# Side-chain swaps in a minibinder for an Asgard DUF35 protein

The target is a DUF35 domain-containing protein from the Asgard group, possibly a single domain of it.

Target sequence: MRIKGSVCPVCDHSVVPPRVICPKCGVGKTEMDQVTFSNTGTIESFTTSRMPPEGFADTLLLALVRLREGPVVLCSGQGSFSDQIDIGSDVMIEKNKEGLLTFRPS

Starting binder: GEEKEVEKSLKELTIYIRRKKGGKSYLDALNDKLSKLQELYDQEDQPIQKRLIRLFMIFTKIMMRMVRKGKANSAKYKLPVVDENQ

Predicted structure:
């Protein structure tokens, strides 16, 4: 699965989800290129929530994952993964039925 | 509760900063993370995803408050301070 996003042709800023106008370069001037990113990345930061929002399991990992091409996304993961990951771990990203980004250890 | 989870996350952050050997303080690292989370929040359109980003931001702010307290109050949580000389 690939992750849809955008890249600014002027400043190389990458974003997920896709946007029309680059948020860094300036409003109304720079149109972004619509691209797809790899569904793989590395964990830059994570935390465990034992009081996740309604609709999630009792324990939820929240991670900032940097995709191979550069953009950072927030992903959730099963709490049981906490013993299998650390800062710098390789992960794979999926989008669930509700459109949320999730990760799993590679 | 949440305070215990934040304390555990802060200990893991301490290990990460020391491994990087960059001299970055805990507060500098947490501010960078919060700034990144704010960018993600502003860019996100999916409501549930925004709530998850917000939750991560809240935990980050709590960690910042705990680091400040430990620095000022003889480390109530007994966490190391990377930037104790600034």
């Amino acid at each position: 699965m690939r992750i849809k996003g955008s890249v600014c042709p002027v400043c190389d800023h990458s974003v997920v989800p896709p946007r029309v106008i680059c948020p860094k370069c300036g409003v109304g001037k720079t149109e972004m290129d619509q691209v797809t990113f790899s569904n793989t990345g590395t964990i830059e930061s994570f935390t465990t929530s034992r009081m996740p929002p309604e609709g999630f399991a009792d324990t939820l990992l929240l991670a900032l994952v940097r995709l191979r091409e550069g953009p950072v996304v927030l992903c959730s993961g099963q709490g049981s993964f906490s013993d299998q990951i650390d800062i710098g771990s390789d992960v794979m990203i999926e989008k669930n039925k509700e459109g949320l980004l999730t990760f799993r250890p590679s | 509760g949440e305070e215990k989870e934040v304390e555990k996350s802060l200990k893991e952050l301490t290990i990460y900063i020391r491994r990087k050997k960059g001299g970055k303080s805990y507060l500098d690292a947490l501010n960078d993370k919060l700034s990144k989370l704010q960018e993600l929040y502003d860019q996100e359109d999916q409501p549930i995803q925004k709530r998850l980003i917000r939750l991560f931001m809240i935990f980050t702010k709590i960690m910042m408050r705990m680091v400040r307290k430990g620095k000022a109050n003889s480390a109530k949580y007994k966490l190391p301070v990377v930037d104790e000389n600034q």

All structures and effects on binding described here are computed, not measured.

## The helices and the first strand

Design 1 combines Lys36Arg, Leu55Val and Phe59Leu, and comes out ahead of the starting binder in the prediction. On helix 2, Arg36 keeps the salt bridge to target Glu44 and stays near the like-charged Arg66, but gives up contact with Val72. On helix 3, Val55 no longer reaches target Leu62, while Leu59 rests on target Ser49 as the phenylalanine did. These contacts do not explain the gain. All three swaps carry forward, making this the incumbent, the best design so far.

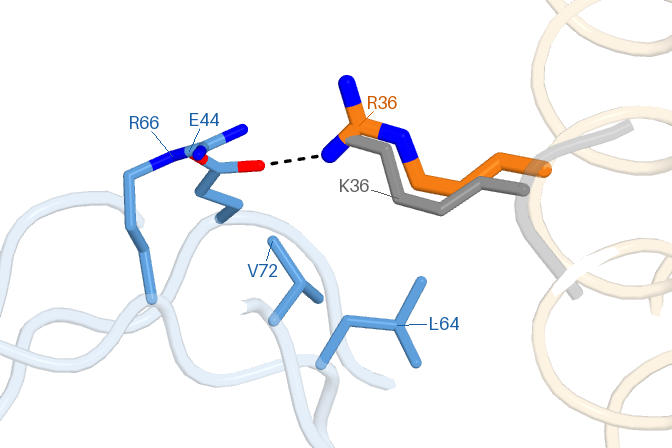
Lys36Arg beside target Glu44, Leu64, Arg66 and Val72, with the old side chain in gray, the new one in orange and target residues in blue. In every panel, a dashed line is a polar contact in that particular model; the text follows the consensus of the predictions, so the two can differ.

Design 2, Leu10Ile, comes out level with the incumbent in the prediction. Neither of these similar side chains makes a lasting target contact from this loop position, and the swap is not kept.

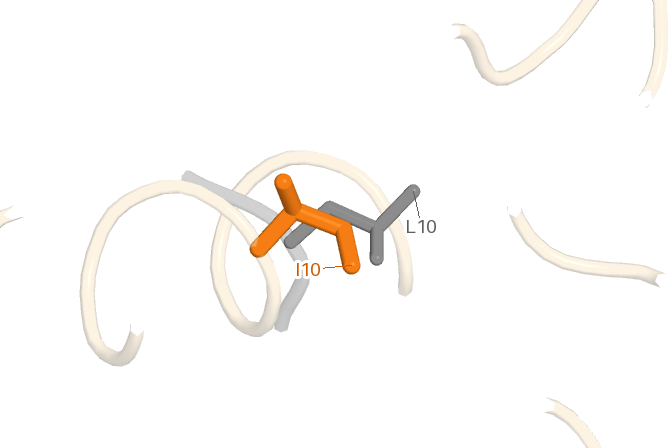
Leu10Ile, with no target residue near enough to be drawn.

Glu5Ser, Lys11His and Ile48Lys together leave design 3 about even, so the incumbent stays. His11, on strand 1, gains a backbone hydrogen bond and packing with target Arg50, while position 5 remains out of contact. On helix 3, Lys48 lies against target Leu100 as the isoleucine did, perhaps using the nonpolar stretch of its side chain.

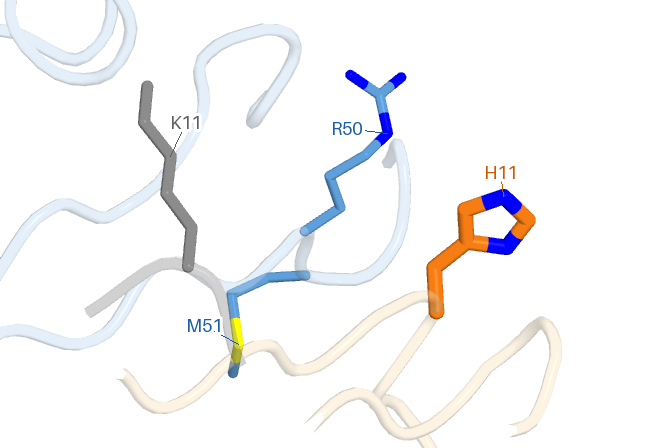
Lys11His near target Arg50 and Met51, with the old binder laid onto the new pose.

Design 4, with Lys8Pro, Glu12Tyr and Leu52Val, falls far behind in the prediction. Leu52 on helix 3 sits among target Phe56, Leu62 and Leu74, whereas the shorter valine only grazes Leu62, Leu74 and Leu100. Tyr12 gains backbone pairing and packing with target Arg50, and Pro8 makes no steady contact. Looser hydrophobic packing could be responsible, as could a proline disturbing helix 1.

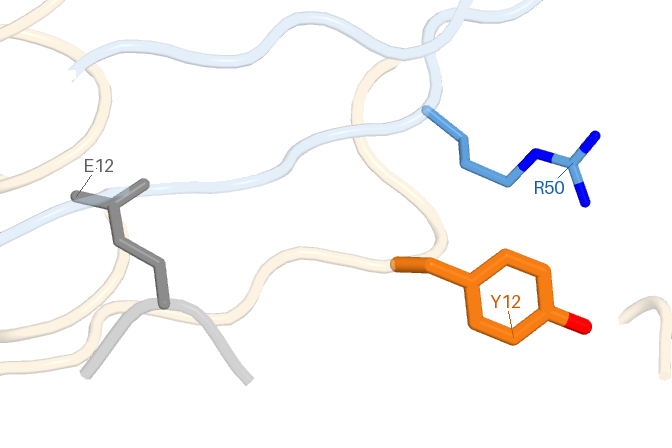
Glu12Tyr beside target Arg50, with the old binder laid onto the new pose.

## Around the hydrophobic face of helix 3

Design 5 carries Glu5Gly, Glu44Phe and Ile53Lys, and the prediction puts it far behind. No reliable binding mode emerges, so only the old contacts can be read. Binder Glu5 has no steady partner, binder Glu44 lies against target Pro17 from a loop, and Ile53 covers target Leu74. A charge against that leucine is a plausible cause, though the other swaps may contribute.

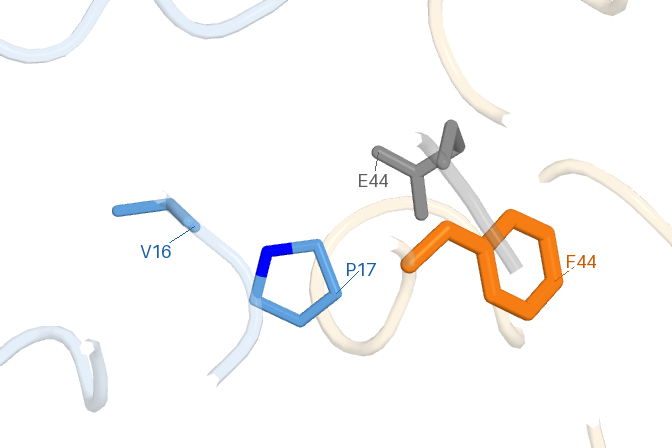
Binder swap Glu44Phe near target Val16 and Pro17.

With Glu39Asp, Ile53Arg and Phe56His, design 6 also comes out far behind, and its placement on the target is uncertain. In the incumbent, Glu39 merely brushes target Lys24, but binder Phe56 nestles among target Phe46, Thr47, Leu62, Ala63, Leu64 and Leu74. A smaller, more polar ring there and an arginine at position 53 probably both suit this largely nonpolar surface poorly.

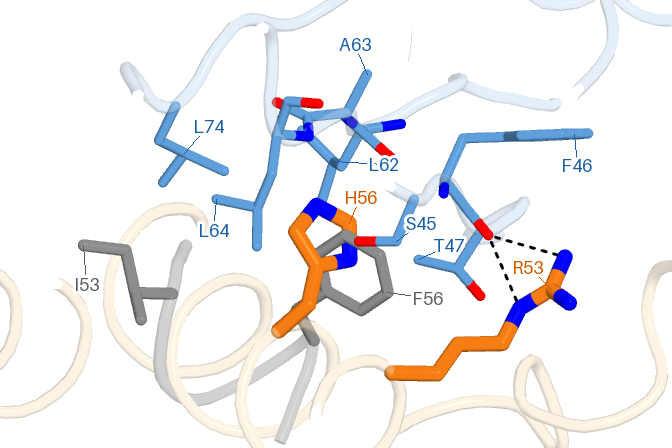
Phe56His and Ile53Arg with target Ser45, Phe46, Thr47, Leu62, Ala63, Leu64 and Leu74.

Design 7 brings together Lys8Glu, Thr14Ile and Val55Leu, and trails the incumbent by a wide margin in the prediction. Leu55 regains its packing on target Leu62, Glu8 skims target Arg50, and position 14 has no steady contact before or after. Binder Glu5 also picks up hydrogen bonds to target Ser49 and the Arg50 backbone. These added contacts offer no explanation for the loss.

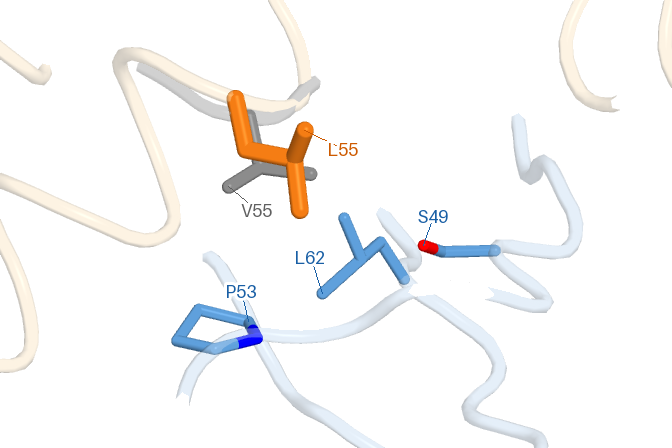
Val55Leu near target Ser49, Pro53 and Leu62.

Lys8Arg, Gln49Glu and Phe56Arg send design 8 far behind, with no dependable pose. Lys8 has no steady contact to lose, but Gln49 hydrogen-bonds to the backbone of target Leu74, and glutamate lacks its amide donor. Arg56 would bring a charge into the nonpolar site around target Leu62 and Leu64. Either change could account for the result.

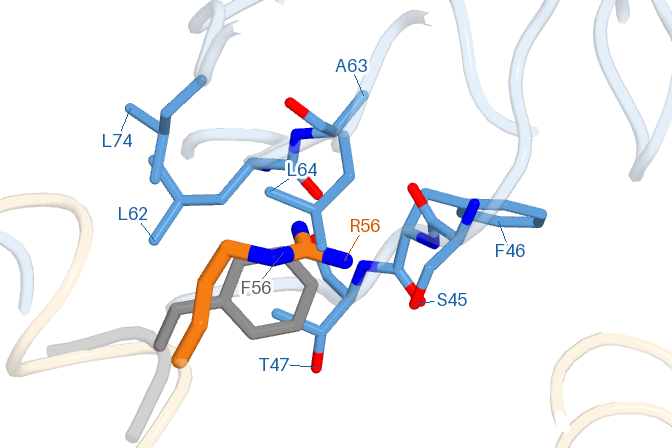
Phe56Arg laid onto the earlier pose, with target Ser45, Phe46, Thr47, Leu62, Ala63, Leu64 and Leu74.

## The edge of strand 1

Design 9, Tyr16His alone, ties with the incumbent in the prediction and is not adopted. Where the tyrosine has no steady contact, His16 makes backbone hydrogen bonds with target Ser45 and Phe46 and leans on Phe46 and Ile87. Binder Leu10 also meets target Met51, and Glu12 forms a salt bridge with target Arg50. The fuller set of contacts brings no clear advantage.

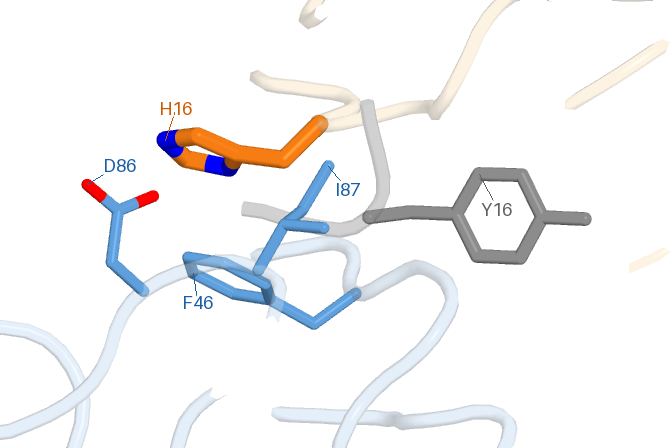
Tyr16His near target Phe46, Asp86 and Ile87, with the old binder laid onto the new pose.

The single swap Glu12Ala leaves design 10 far behind. Glu12 has no steady contact in the incumbent, while Ala12 settles on target Phe46 and Ile87, and binder Lys8 gains a salt bridge to target Asp83. Position 12 thus occupies the spot that His16 takes in design 9, suggesting that the strand has slid. The glutamate may help set its alignment, although the tyrosine in design 4 also pairs with target Arg50.

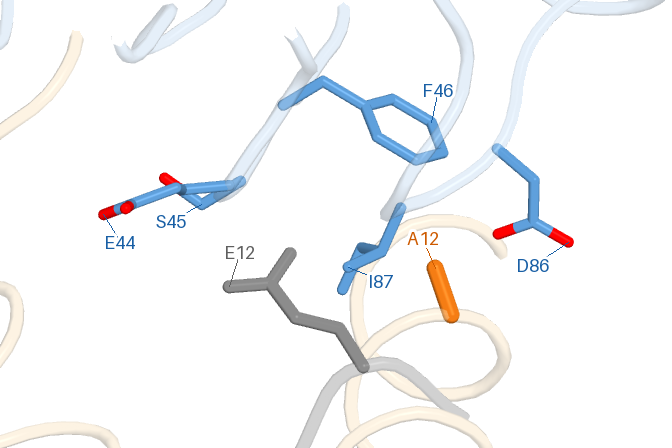
Glu12Ala with target Glu44, Ser45, Phe46, Asp86 and Ile87.

## Helix 3 near target Leu100

Design 11, made of Glu5Met, Gln49Phe and Val55Ala, comes out behind in the prediction. Phe49 packs against target Gly99 and Leu100 but cannot make the glutamine's hydrogen bond to the Leu74 backbone. Positions 5 and 55 stay out of steady contact. The lost bond is a reasonable suspect, and new contacts from binder Leu10 to target Met51 and from Glu12 to target Arg50 do not make up the deficit.

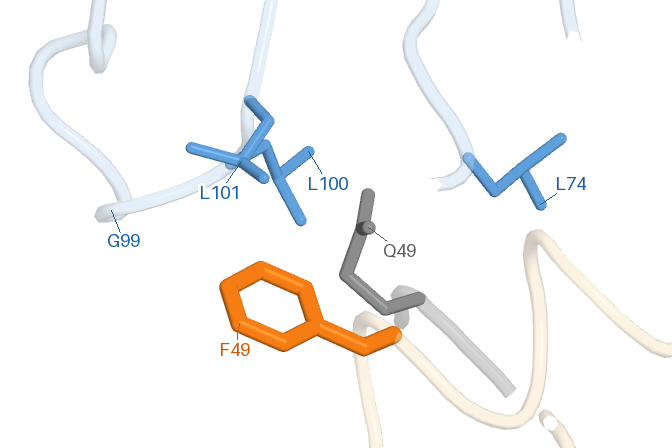
Gln49Phe near target Leu74, Gly99, Leu100 and Leu101.

Leu52Trp moves design 12 ahead in the prediction. The leucine contacts target Phe56, Leu62 and Leu74, while the tryptophan lies across Leu60, Leu62 and Leu100, where its broad ring may cover the nonpolar surface more fully. Elsewhere, binder Leu10 reaches target Met51, Ile48 reaches target Gly99, and the Glu12 backbone bonds to target Ser49. This design becomes the incumbent.

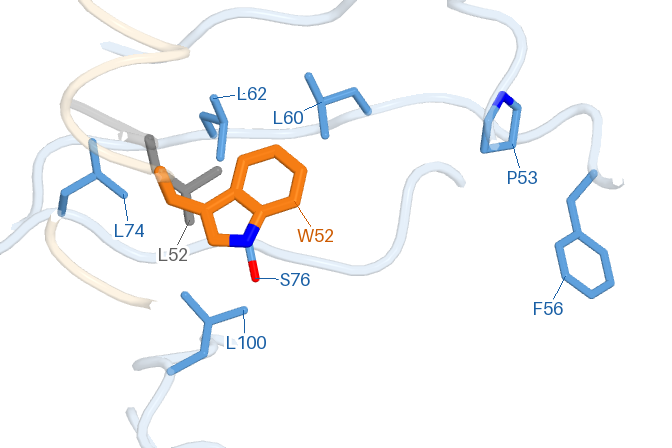
Leu52Trp with target Pro53, Phe56, Leu60, Leu62, Leu74, Ser76 and Leu100.

## Helix 2 and the neighbouring contacts

Design 13 combines Arg36His, Leu37Ile and Leu59Ile, and lands far behind in the prediction. His36 touches target Val72 but loses the salt bridge to target Glu44, and Ile37 only grazes target Leu64, on which the leucine packs. Ile59 sits more firmly on target Thr47, and binder Phe56 adds contact with target Phe46. However, binder Leu10 and Lys11 let go of target Met51 and Arg50. A weaker hold by helix 2 may be part of the cause.

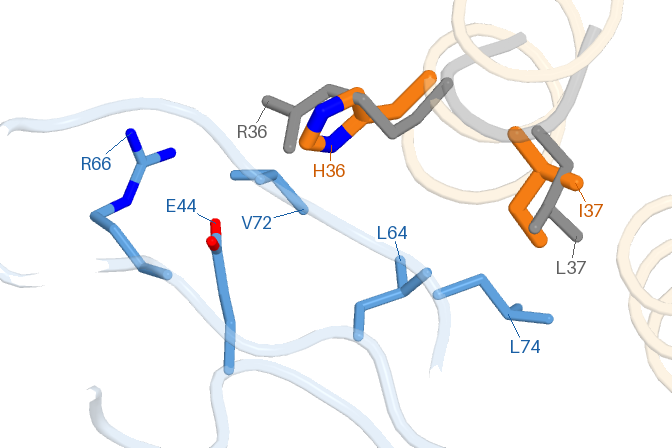
Arg36His and Leu37Ile near target Glu44, Leu64, Arg66, Val72 and Leu74.

With Leu10Ile, Tyr16His and Lys33Leu, design 14 comes out ahead. Ile10 keeps the contact with target Met51, and His16 keeps the backbone pairing with target Phe46 and the packing on Phe46 and Ile87 that Tyr16 has in this incumbent. On helix 2, Leu33 gives up the lysine's hydrogen bond to target Ser45 and only lightly touches Ser45 and Leu64.

Binder Thr14, Leu40 and Gln49 gain contacts with target Thr47, Leu64 and Leu100, respectively, while Glu12 and Ile15 lose theirs with target Ser49 and Thr47. Leu10Ile and Tyr16His were each neutral on an earlier incumbent, so the gain could come from Lys33Leu or from the combination. All three swaps pass into the new incumbent.

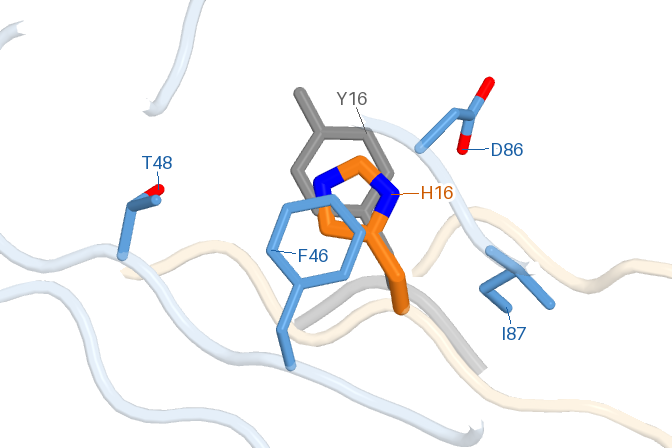
Tyr16His with target Phe46, Thr48, Asp86 and Ile87.

Design 15, Ile53Lys by itself, drops far behind in the prediction and has no trustworthy pose. The isoleucine packs on target Leu74, and a lysine would probably pay a heavy price for burying its charge there. This one swap is enough for a large loss, in keeping with designs 5 and 6, which also put a positive charge at this position.

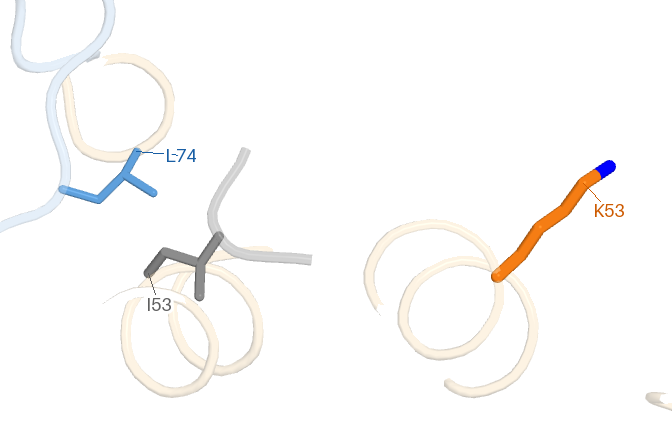
Ile53Lys laid onto the earlier pose, beside target Leu74.

Leu40Ile leaves design 16 on a par with the incumbent and is set aside. Both side chains pack from helix 2 onto target Leu64 and Val72, although binder Phe56 loses touch with Leu64. The site appears to accept either branching pattern.

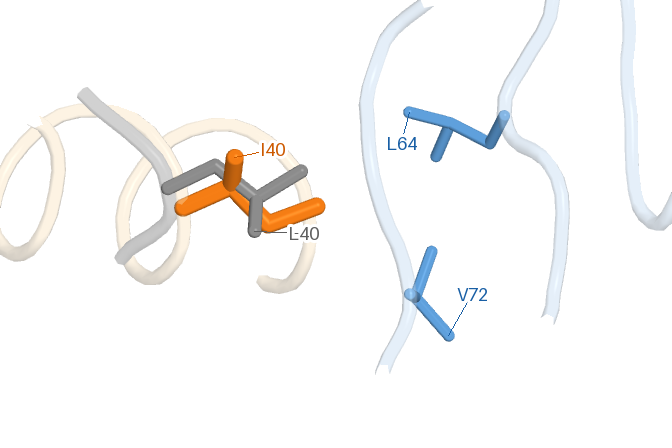
Leu40Ile against target Leu64 and Val72.

Design 17, carrying Thr14Ser, Ile17Glu and Leu40Tyr, comes out far behind, and the prediction cannot place it with confidence. In the incumbent, the Thr14 backbone bonds to target Thr47 and Thr48, Ile17 brushes target Ile87, and Leu40 covers target Leu64 and Val72. Serine and glutamate favor a strand less than the residues they replace, and tyrosine may crowd the site at position 40. These effects cannot be separated.

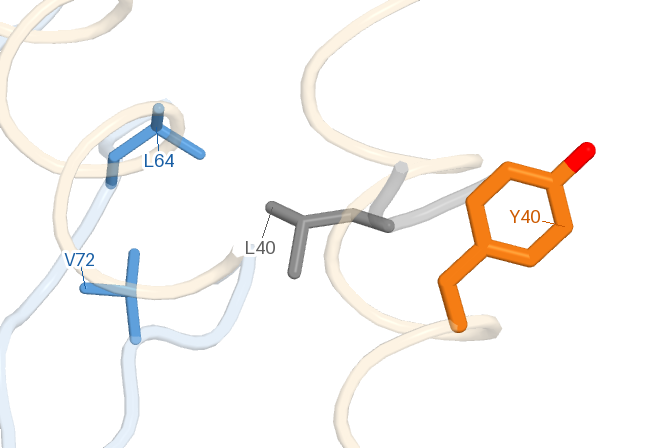
Leu40Tyr laid onto the earlier pose, near target Leu64 and Val72.

Design 18, the reversal Trp52Leu, comes out roughly level in the prediction, so the incumbent keeps its tryptophan. Leucine retains target Leu62 and Leu100 and trades Leu60 for Leu74. Binder Asp45, Ile48 and Gln49 lose packing on target Pro17, Gly99 and Leu100, respectively. The advantage of tryptophan in design 12 therefore seems to depend on the rest of the binder.

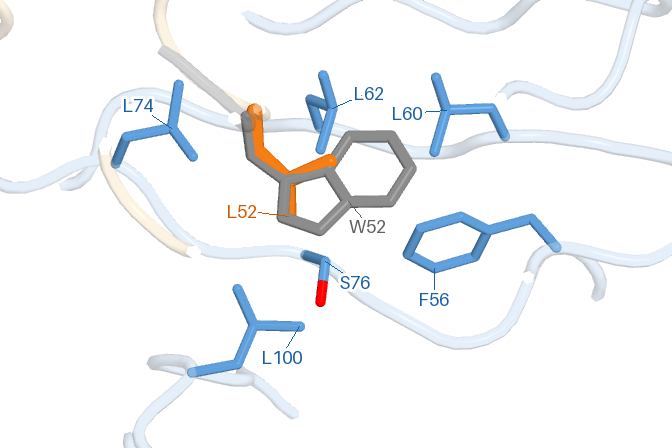
Trp52Leu with target Phe56, Leu60, Leu62, Leu74, Ser76 and Leu100.

## The interface as a whole

Design 14 is the best overall. It comes out far ahead of the starting binder in the prediction, with a confidently modelled interface, and carries Leu10Ile, Tyr16His, Lys33Leu, Lys36Arg, Leu52Trp, Leu55Val and Phe59Leu.

Final binder: GEEKEVEKSIKELTIHIRRKKGGKSYLDALNDLLSRLQELYDQEDQPIQKRWIRVFMILTKIMMRMVRKGKANSAKYKLPVVDENQ

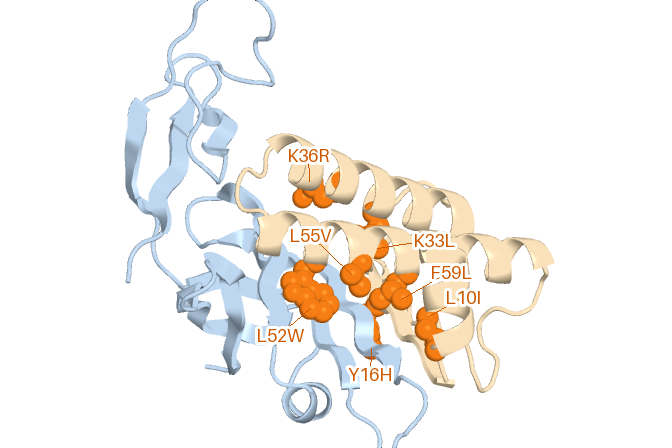
The final complex, with the target in pale blue, the binder in pale orange and the side chains that differ from the start as orange spheres.

The predictions favor a hydrophobic face on helix 3, set against target Leu62, Leu64, Leu74 and Leu100. The clearest case is a nonpolar residue at binder position 53, where lysine alone causes a large loss. Position 52 suits tryptophan or leucine. Designs with several swaps also point, less directly, to keeping Phe56 and the backbone-binding amide of Gln49.

On helix 2, they favor leucine or isoleucine at position 40 and, more tentatively, Leu37 over target Leu64 and arginine at position 36 near target Glu44. Strand 1 is best kept paired with the target backbone from Phe46 to Arg50, with Glu12 beside target Arg50, Thr14 retained, and histidine or tyrosine at position 16 over target Phe46 and Ile87.

The swaps to avoid are a positive charge at position 53 and alanine at position 12, and probably also polar residues at position 56 and valine at position 52. Added contacts alone are a poor guide, since several designs gain them and still come out behind in the prediction.